User: The target is Activator of Hsp90 ATPase homologue 1/2-like C-terminal domain-containing protein, from Actinomycetes.

Target sequence: MDEPLRPVGDRWALRFERRFAHPPEKVWRAITEPEHLSRWYPFPATELDPRVGGTIRFSDGESAELQAEITEFLPPKVFAFREYDEETGTHELRIELHPDDDGCRMVFTHTFADKTWAAQTETGWMHCLDALTRALDESV

Starting minibinder: SIPAYYAEYIIKKLNKEELKEILKKFAEMDKKEAKEKFIELLEKKGVKTEWEKRFIAFLKSSAPEDAQQLAAFALKKLIKKLQ

A model of the two together, with the target as the first chain:
């Protein structure tokens, strides 16, 4: 069940829950392989070094290059990363995958210090997670 | 972050003068109508990639005040970039 913005210590968190008719291993590829990640993440992914301390690189092929650092990598169960943006600060994202019969239940948590952009962030993730569902259903 | 990623899409499509004009519309007219003008201008620049289409869908579903805030953020980022 999705949760509205809530305080977590001195920070804020948005929590989303989704159920997929696809096993955790398939969902894992969709969230960790750059080609698949690009089908749903808000910005195109070009590289992902699959280890703690590894870099995820995002680029639109022009001037924009953004990156994140992987903080947890426990296939096919937990994928977490941290990104920093000069204007909005540090963002921590954590994805948990749980087997659910012959499918998968995903918990997606985004934690940040500044709630200024919480409404746009929530709406944005809802659109992205809808895109993830479509990408999974199309890649049978 | 979502706002940072989405601001990049805006500054890719609109220059400083166009963004200032959109923000002027948000300040001077009905905010829902200003949001429609903002979206119309972005669509006029071209909507080709899946990310651009998803961004347009995000704007359409957003409250006018949220879209206004994002346009202002994009202008701030663009001004810093030009300095």
């Amino acid at each position: 069940m999705d949760e509205p913005l809530r305080p977590v210590g001195d920070r804020w968190a948005l929590r989303f829950e989704r159920r997929f008719a696809h096993p955790p291993e398939k969902v894992w590829r969709a969230i960790t392989e750059p080609e698949h990640l690009s089908r749903w993440y808000p910005f195109p992914a070009t590289e992902l070094d699959p280890r703690v301390g590894g870099t995820i690189r995002f680029s639109d092929g022009e001037s924009a290059e953004l990156q994140a650092e992987i903080t947890e990598f426990l296939p096919p169960k937990v994928f977490a990363f941290r990104e920093y943006d000069e204007e909005t600060g540090t963002h921590e994202l954590r994805i948990e995958l749980h087997p659910d019969d012959d499918g998968c239940r995903m918990v997606f948590t985004h934690t940040f210090a500044d709630k200024t952009w919480a409404a746009q962030t929530e709406t944005g993730w809802m659109h992205c997670l809808d895109a993830l569902t479509r990408a999974l259903d199309e890649s049978v | 972050s979502i706002p940072a990623y989405y601001a990049e899409y805006i500054i890719k499509k609109l220059n400083k003068e166009e963004l200032k004009e959109i923000l002027k519309k948000f300040a001077e007219m009905d905010k829902k109508e200003a949001k429609e003008k903002f979206i119309e201008l972005l669509e006029k620049k071209g909507v080709k990639t899946e990310w651009e289409k998803r961004f347009i869908a995000f704007l359409k579903s957003s409250a006018p005040e949220d879209a206004q805030q994002l346009a202002a953020f994009a202008l701030k980022k663009l001004i810093k970039k030009l300095q």

Reply: None of these binders has been made or tested; structures and binding effects alike are predictions.

User: Is the predicted effect of P3Y+W51I on the binder's affinity positive, negative, or null?

Reply: Strongly negative, so the starting sequence remains the working design. In binder helix 1, Y3 keeps proline's contact with target W117 and adds T88. In helix 4, I51 meets target P44 as tryptophan does. Elsewhere, binder A4, D66 and K77 lose interactions with target D85, Q120 and E87 respectively. The tyrosine ring may displace its neighbours, but either substitution could be responsible.

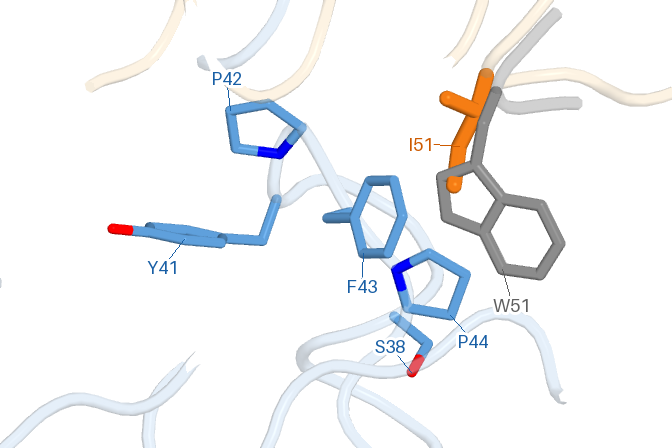
Binder W51I near target S38 and P44, with the old side chain gray, the new one orange and target residues blue. These views use one predicted model apiece and draw its polar contacts as dashes; only those that persist from model to model count as bonds in the text.

User: If we swap in F73L+K77R, does the binder hold onto the target any differently?

Reply: Yes, it is predicted to hold on better, and this mutant becomes the working design. Both helix 5 positions keep their target partners: L73 lies against E87 and W117, and R77 forms salt bridges with D85 and E87. Binder P3 and L70 newly reach target T88 and Q120, perhaps because the smaller leucine lets the binder settle closer.

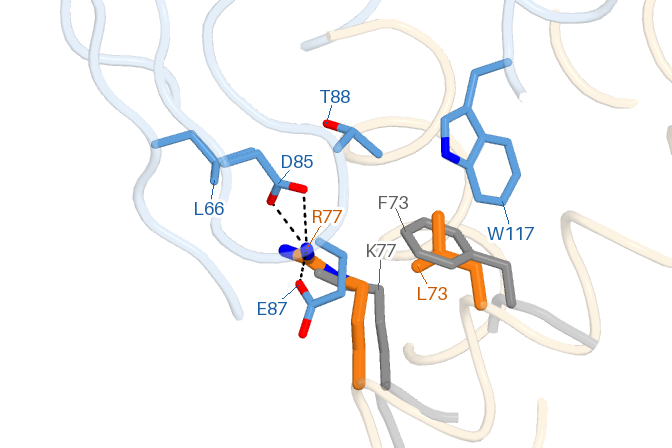
Binder F73L+K77R beside target D85, E87 and W117.

User: So if I introduce Y6N+E8K+F58L, does binding go down?

Reply: Yes, predicted binding drops. Binder N6 gains a hydrogen bond to the target's P42 backbone, and L58 keeps phenylalanine's partners. Position 8, now positive, leaves target F43 for the acidic D85 and E87. The binder shifts, and its S1 and I2 lose some original contacts, possibly because the reversed charge pulls helix 1 out of place.

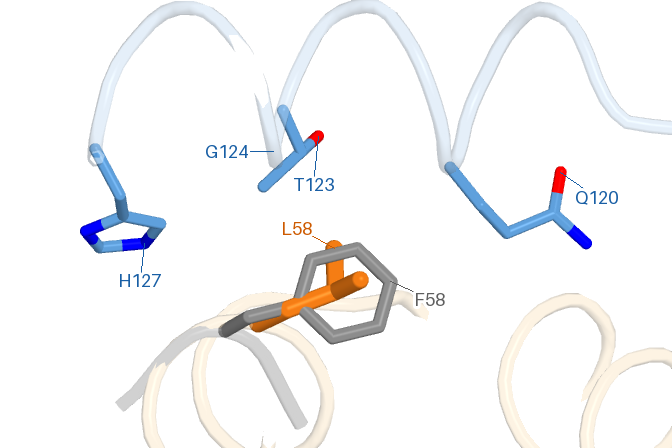
Binder F58L beside target Q120, T123, G124 and H127.

User: Is the effect of P3V+S62I+R77K positive, negative, or null?

Reply: Positive for predicted affinity, making this the working design. Binder V3 keeps target W117 but gives up T88. Loop residue I62 rests on target T123, which serine only grazes, and K77 retains both salt bridges. Extra nonpolar contact at 62 plausibly helps, though no substitution is isolated.

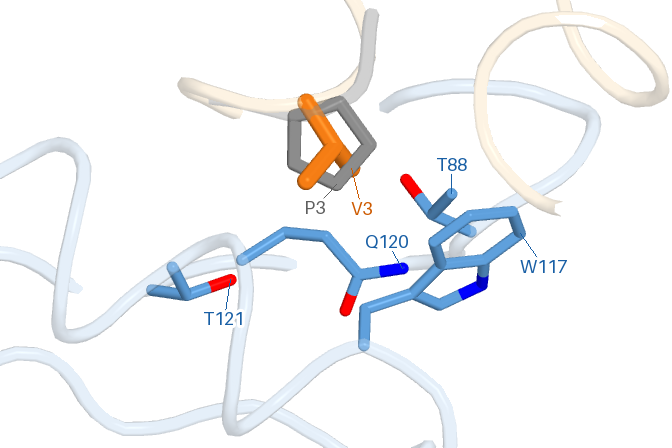
Binder P3V near target T88 and W117.

User: With I2L+F58Q+Q69E swapped in, does the hold change?

Reply: Yes, the modelled hold is much weaker. Binder L2 loses isoleucine's contact with target T121. Q58 gives up the aromatic ring while gaining a hydrogen bond to the target's Q120 backbone, and binder E69 keeps glutamine's contacts but adds a charge. Poorer nonpolar fit at 2 and 58 is one possible cause.

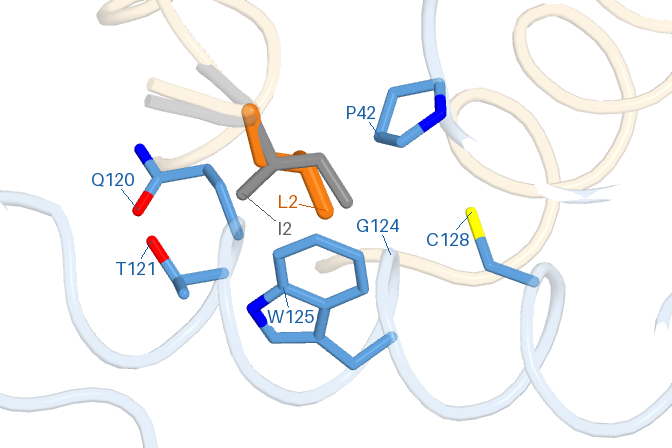
Binder I2L among target P42, T121, G124 and W125.

User: If I introduce R54I+Q69F+K80R, does binding fall?

Reply: Yes, it is predicted to fall sharply. Binder R54, in helix 4, hydrogen-bonds to the backbone of target R39, W40 and Y41, which isoleucine's side chain cannot do. F69 likewise loses the bond to target Q120, while R80 preserves the salt bridges to target E86 and E87. The missing hydrogen bonds are the likely cost.

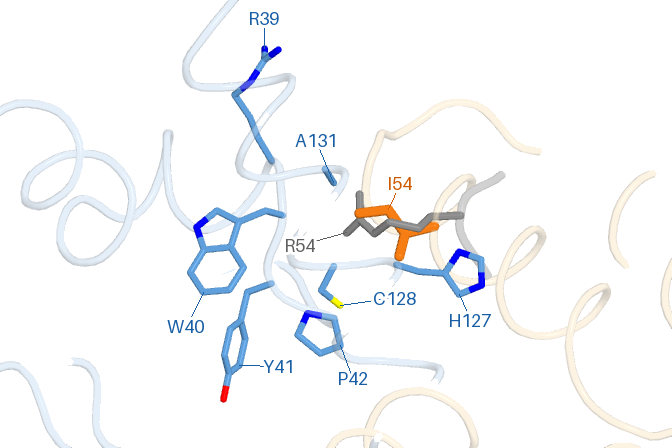
Binder R54I beside target R39, W40, Y41 and H127.

User: Is A57D+K77R positive, negative, or null for affinity?

Reply: Essentially null in the prediction, so the working design stays. Binder position 57 only brushes target H127 with either side chain. Lysine and arginine at 77 both pair with target D85 and E87, suggesting that either positive group serves.

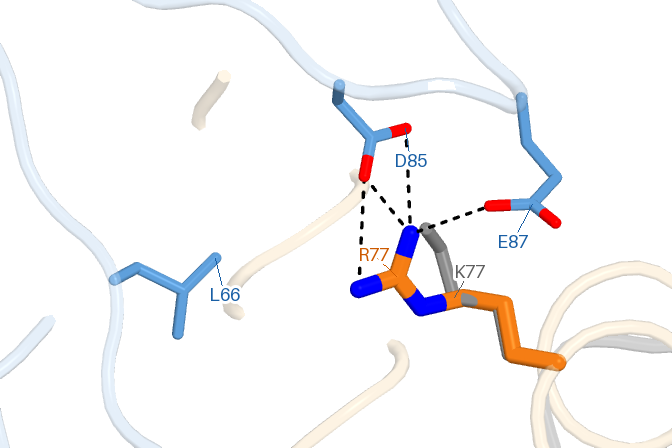
Binder K77R beside target D85 and E87.

User: Does the V3T+R54Q+Q69M mutant hold on any differently?

Reply: Yes, it is expected to hold less well. Binder T3 still touches target W117, and M69 lies against target T116 and W117 but lacks the hydrogen bond to Q120. Binder Q54 makes none of arginine's backbone bonds; although polar, it is probably too short.

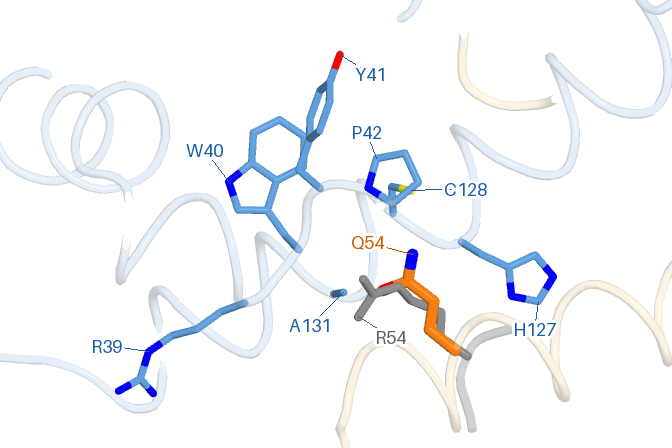
Binder R54Q near target R39, W40, Y41 and A131.

User: So if I introduce F58W+S61D, does binding go down?

Reply: Yes, computed binding drops despite added contacts in helix 4. W58 gains a hydrogen bond to the target's Q120 backbone, and D61 keeps serine's bond to target H127 while also touching T123. However, binder Y6 loses target G124, and binder E8 loses target F43 and A64. The larger ring may nudge helix 1 away.

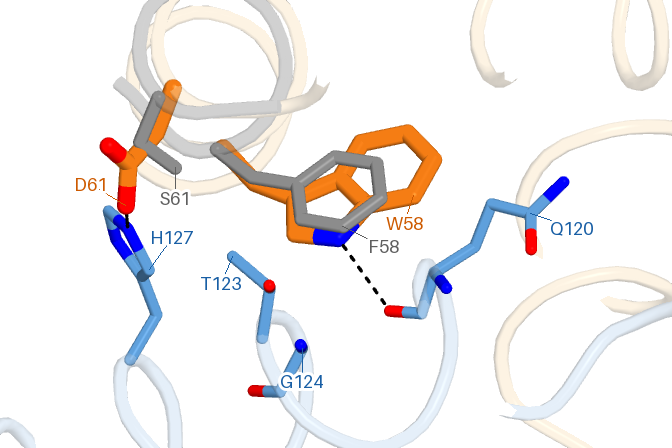
Binder F58W+S61D beside target Q120, T123 and H127.

User: Is the effect of V3P+R54Q positive, negative, or null?

Reply: Negative for predicted affinity. Proline, like valine, touches target W117, while Q54 again forfeits the bonds to target R39, W40 and Y41. That repeated loss points toward arginine mattering, though proline may contribute.

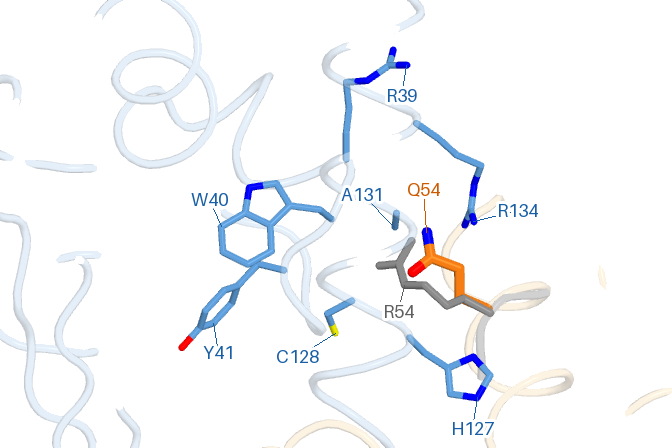
Binder R54Q near target W40, H127, A131 and R134.

User: If we swap in S1G+L73I, is the grip any different?

Reply: Yes, the predicted grip is far weaker. Binder G1 keeps its backbone hydrogen bond to target E83 but loses serine's bond to target T88 and contact with H91. I73 retains target W117 and loses E87. Both the missing hydroxyl and isoleucine's different branching could matter.

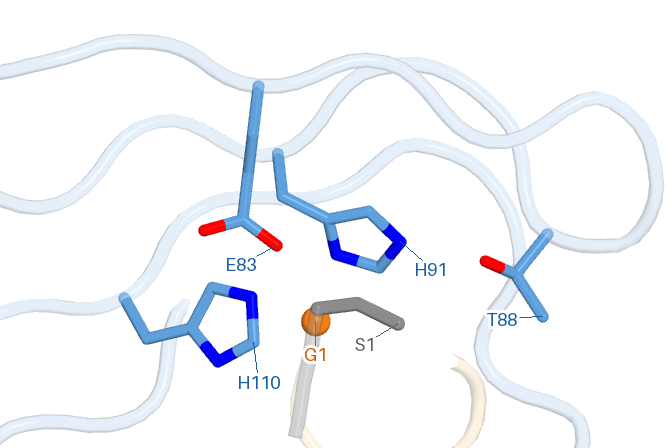
Binder S1G beside target E83, T88 and H91.

User: Does binding go down with Y6L+L73F?

Reply: Yes, it drops in the prediction. Binder Y6 touches target P42 and G124, whereas L6 finds no lasting partner. F73 keeps leucine's partners, but binder R54 loses its bond to target Y41. This fits the earlier hint that leucine suits position 73, without separating the substitutions.

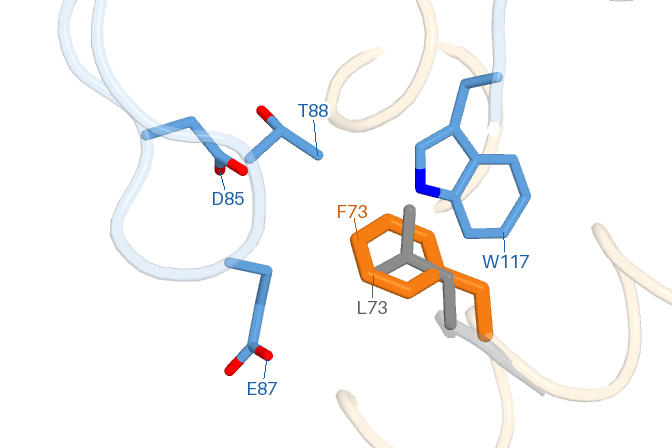
Binder L73F beside target E87, T88 and W117.

User: Is Y5I+E8W positive, negative, or null?

Reply: About null for predicted affinity, so neither substitution is kept. Binder I5 retains target P42, F43 and L66 but loses tyrosine's other contacts, including the hydrogen bond to target E83. W8 covers target F43 and A64, as glutamate does, and adds S63. A gain at 8 might offset a loss at 5.

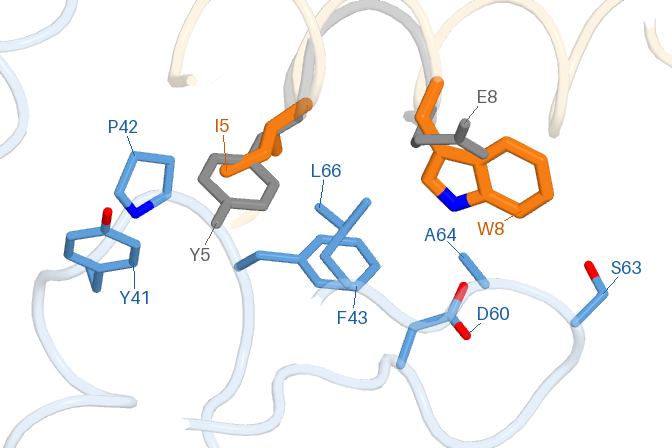
Binder Y5I+E8W near target P42, F43, S63, A64 and L66.

User: Does swapping in Y5I+F58Y+Q69F change the hold?

Reply: Yes, it is predicted to weaken greatly. I5 sheds the same contacts as before, and F69 loses the hydrogen bond to target Q120. Y58 bonds to that residue's backbone, but binder Y6 and E8 lose the same contacts as in the mutant carrying F58W. Enlarging the ring may be unhelpful, though all three substitutions could contribute.

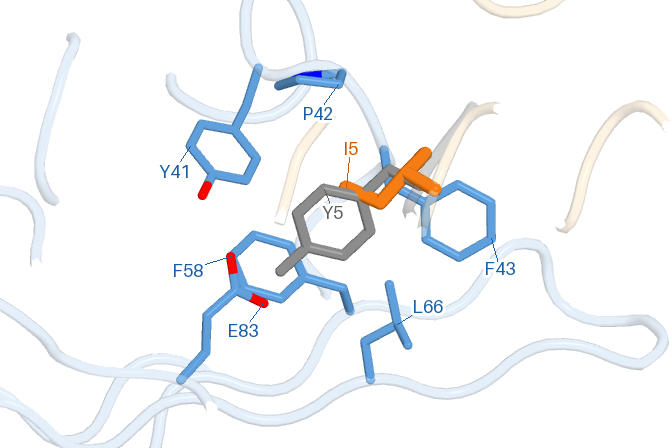
Binder Y5I among target Y41, F43, L66 and E83.

User: So if I introduce V3M+Y9F, does binding drop?

Reply: No, predicted binding holds steady, and the working design is unchanged. Binder M3 keeps target W117 and adds Q120. Y9 only skims target P42 in this comparison, and F9 has no consistent contact, so removing the hydroxyl may cost little.

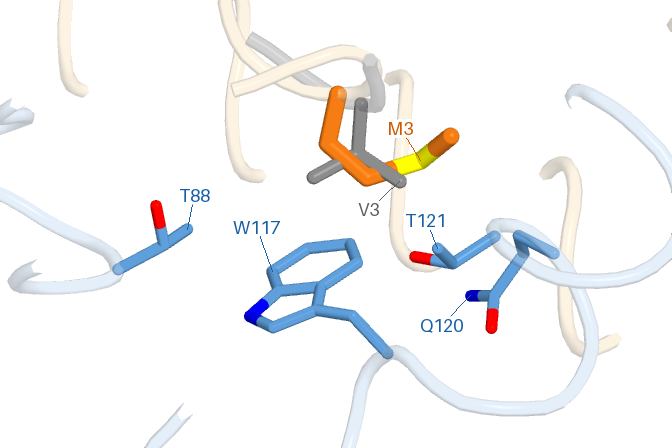
Binder V3M beside target W117 and Q120.

User: Is the effect of W51N+S61D positive, negative, or null?

Reply: Positive for predicted affinity, and this becomes the working design. N51 trades tryptophan's contact with target P44 for a hydrogen bond to the target's S38 backbone. D61 keeps the bond to target H127 and adds contact with T123. Binder Q69 and L73 also reach target T116 and T88. Since S61D also appears in a weaker mutant, the accompanying substitution seems to matter.

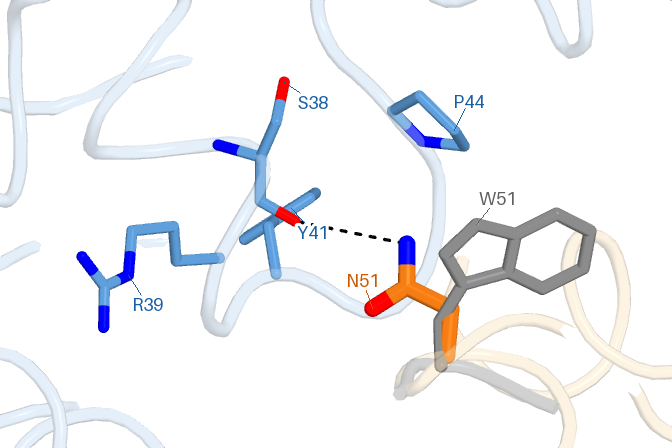
Binder W51N near target S38 and P44.

User: If we swap in I2A+R54T+F58E, does the binder hold on differently?

Reply: Yes, its modelled hold weakens. The small A2 no longer reaches target T121 or G124, and T54 lacks arginine's backbone bonds. E58 puts a charge against target T123 and G124 in place of a nonpolar ring. Each could plausibly contribute.

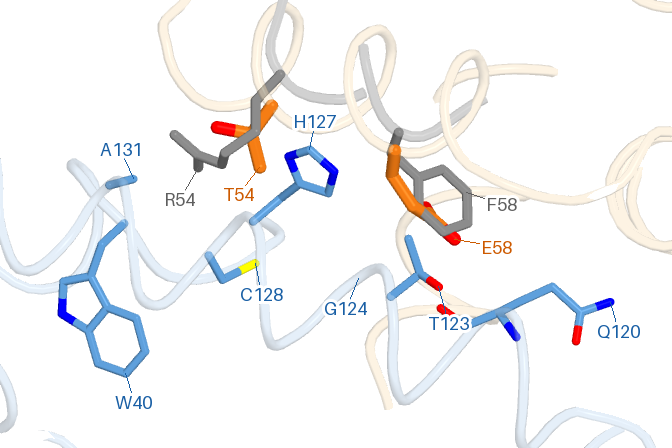
Binder R54T+F58E near target W40, T123, G124 and H127.

User: And if I introduce R54I+F58Q+D61Y, does binding go down?

Reply: Yes, predicted binding drops. I54 loses the bonds to target R39, W40 and Y41, and Y61 touches target H127 without aspartate's hydrogen bond. Q58 bonds to the target's Q120 backbone, apparently too little to make up for those losses and the missing ring.

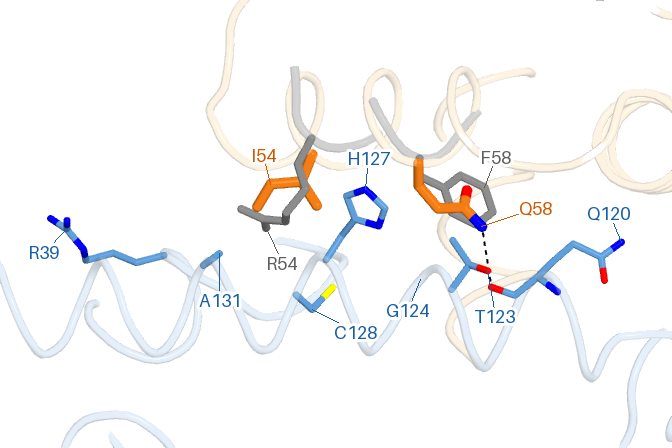
Binder R54I+F58Q near target R39, Q120, T123 and H127.

User: Which design is best overall, and what does this target want?

Reply: The best carries P3V+W51N+S61D+S62I+F73L. It is predicted to bind far better than the start, with a confidently modelled interface.

Its sequence: SIVAYYAEYIIKKLNKEELKEILKKFAEMDKKEAKEKFIELLEKKGVKTENEKRFIAFLKDIAPEDAQQLAALALKKLIKKLQ

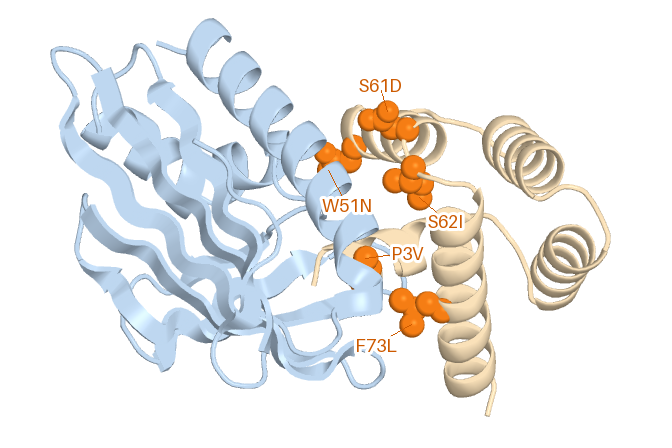
The whole final complex, with the target pale blue, the binder pale orange and side chains that differ from the start as orange spheres.

Because substitutions come in groups, preferences at single positions are inferences. At the binder's N-terminus, the predictions favor S1 bonding to target E83 and T88, I2 fitting against target P42, T121, G124 and W125, and valine or methionine at 3 against target W117. Binder Y5 contacts the patch around target F43 broadly, though isoleucine is tolerated alongside E8W.

In helix 4, they favor arginine at 54, long enough to donate hydrogen bonds to the target's R39 to Y41 backbone, and phenylalanine at 58 over target Q120, T123 and G124. Around these sit the small polar N51 and D61, bonding to target S38 and H127, and the nonpolar loop residue I62 on target T123.

In helix 5, they favor glutamine at 69 bonding to target Q120, leucine at 73 against target W117, and positive side chains at 77 and 80 facing the target's acidic D85, E86 and E87.

The predictions argue against replacing binder S1, I2, R54, F58 or Q69, since every mutant that does so fares worse. They also suggest caution with a bulky ring at 3, a positive charge at 8, or any new contact that comes at the expense of the established ones.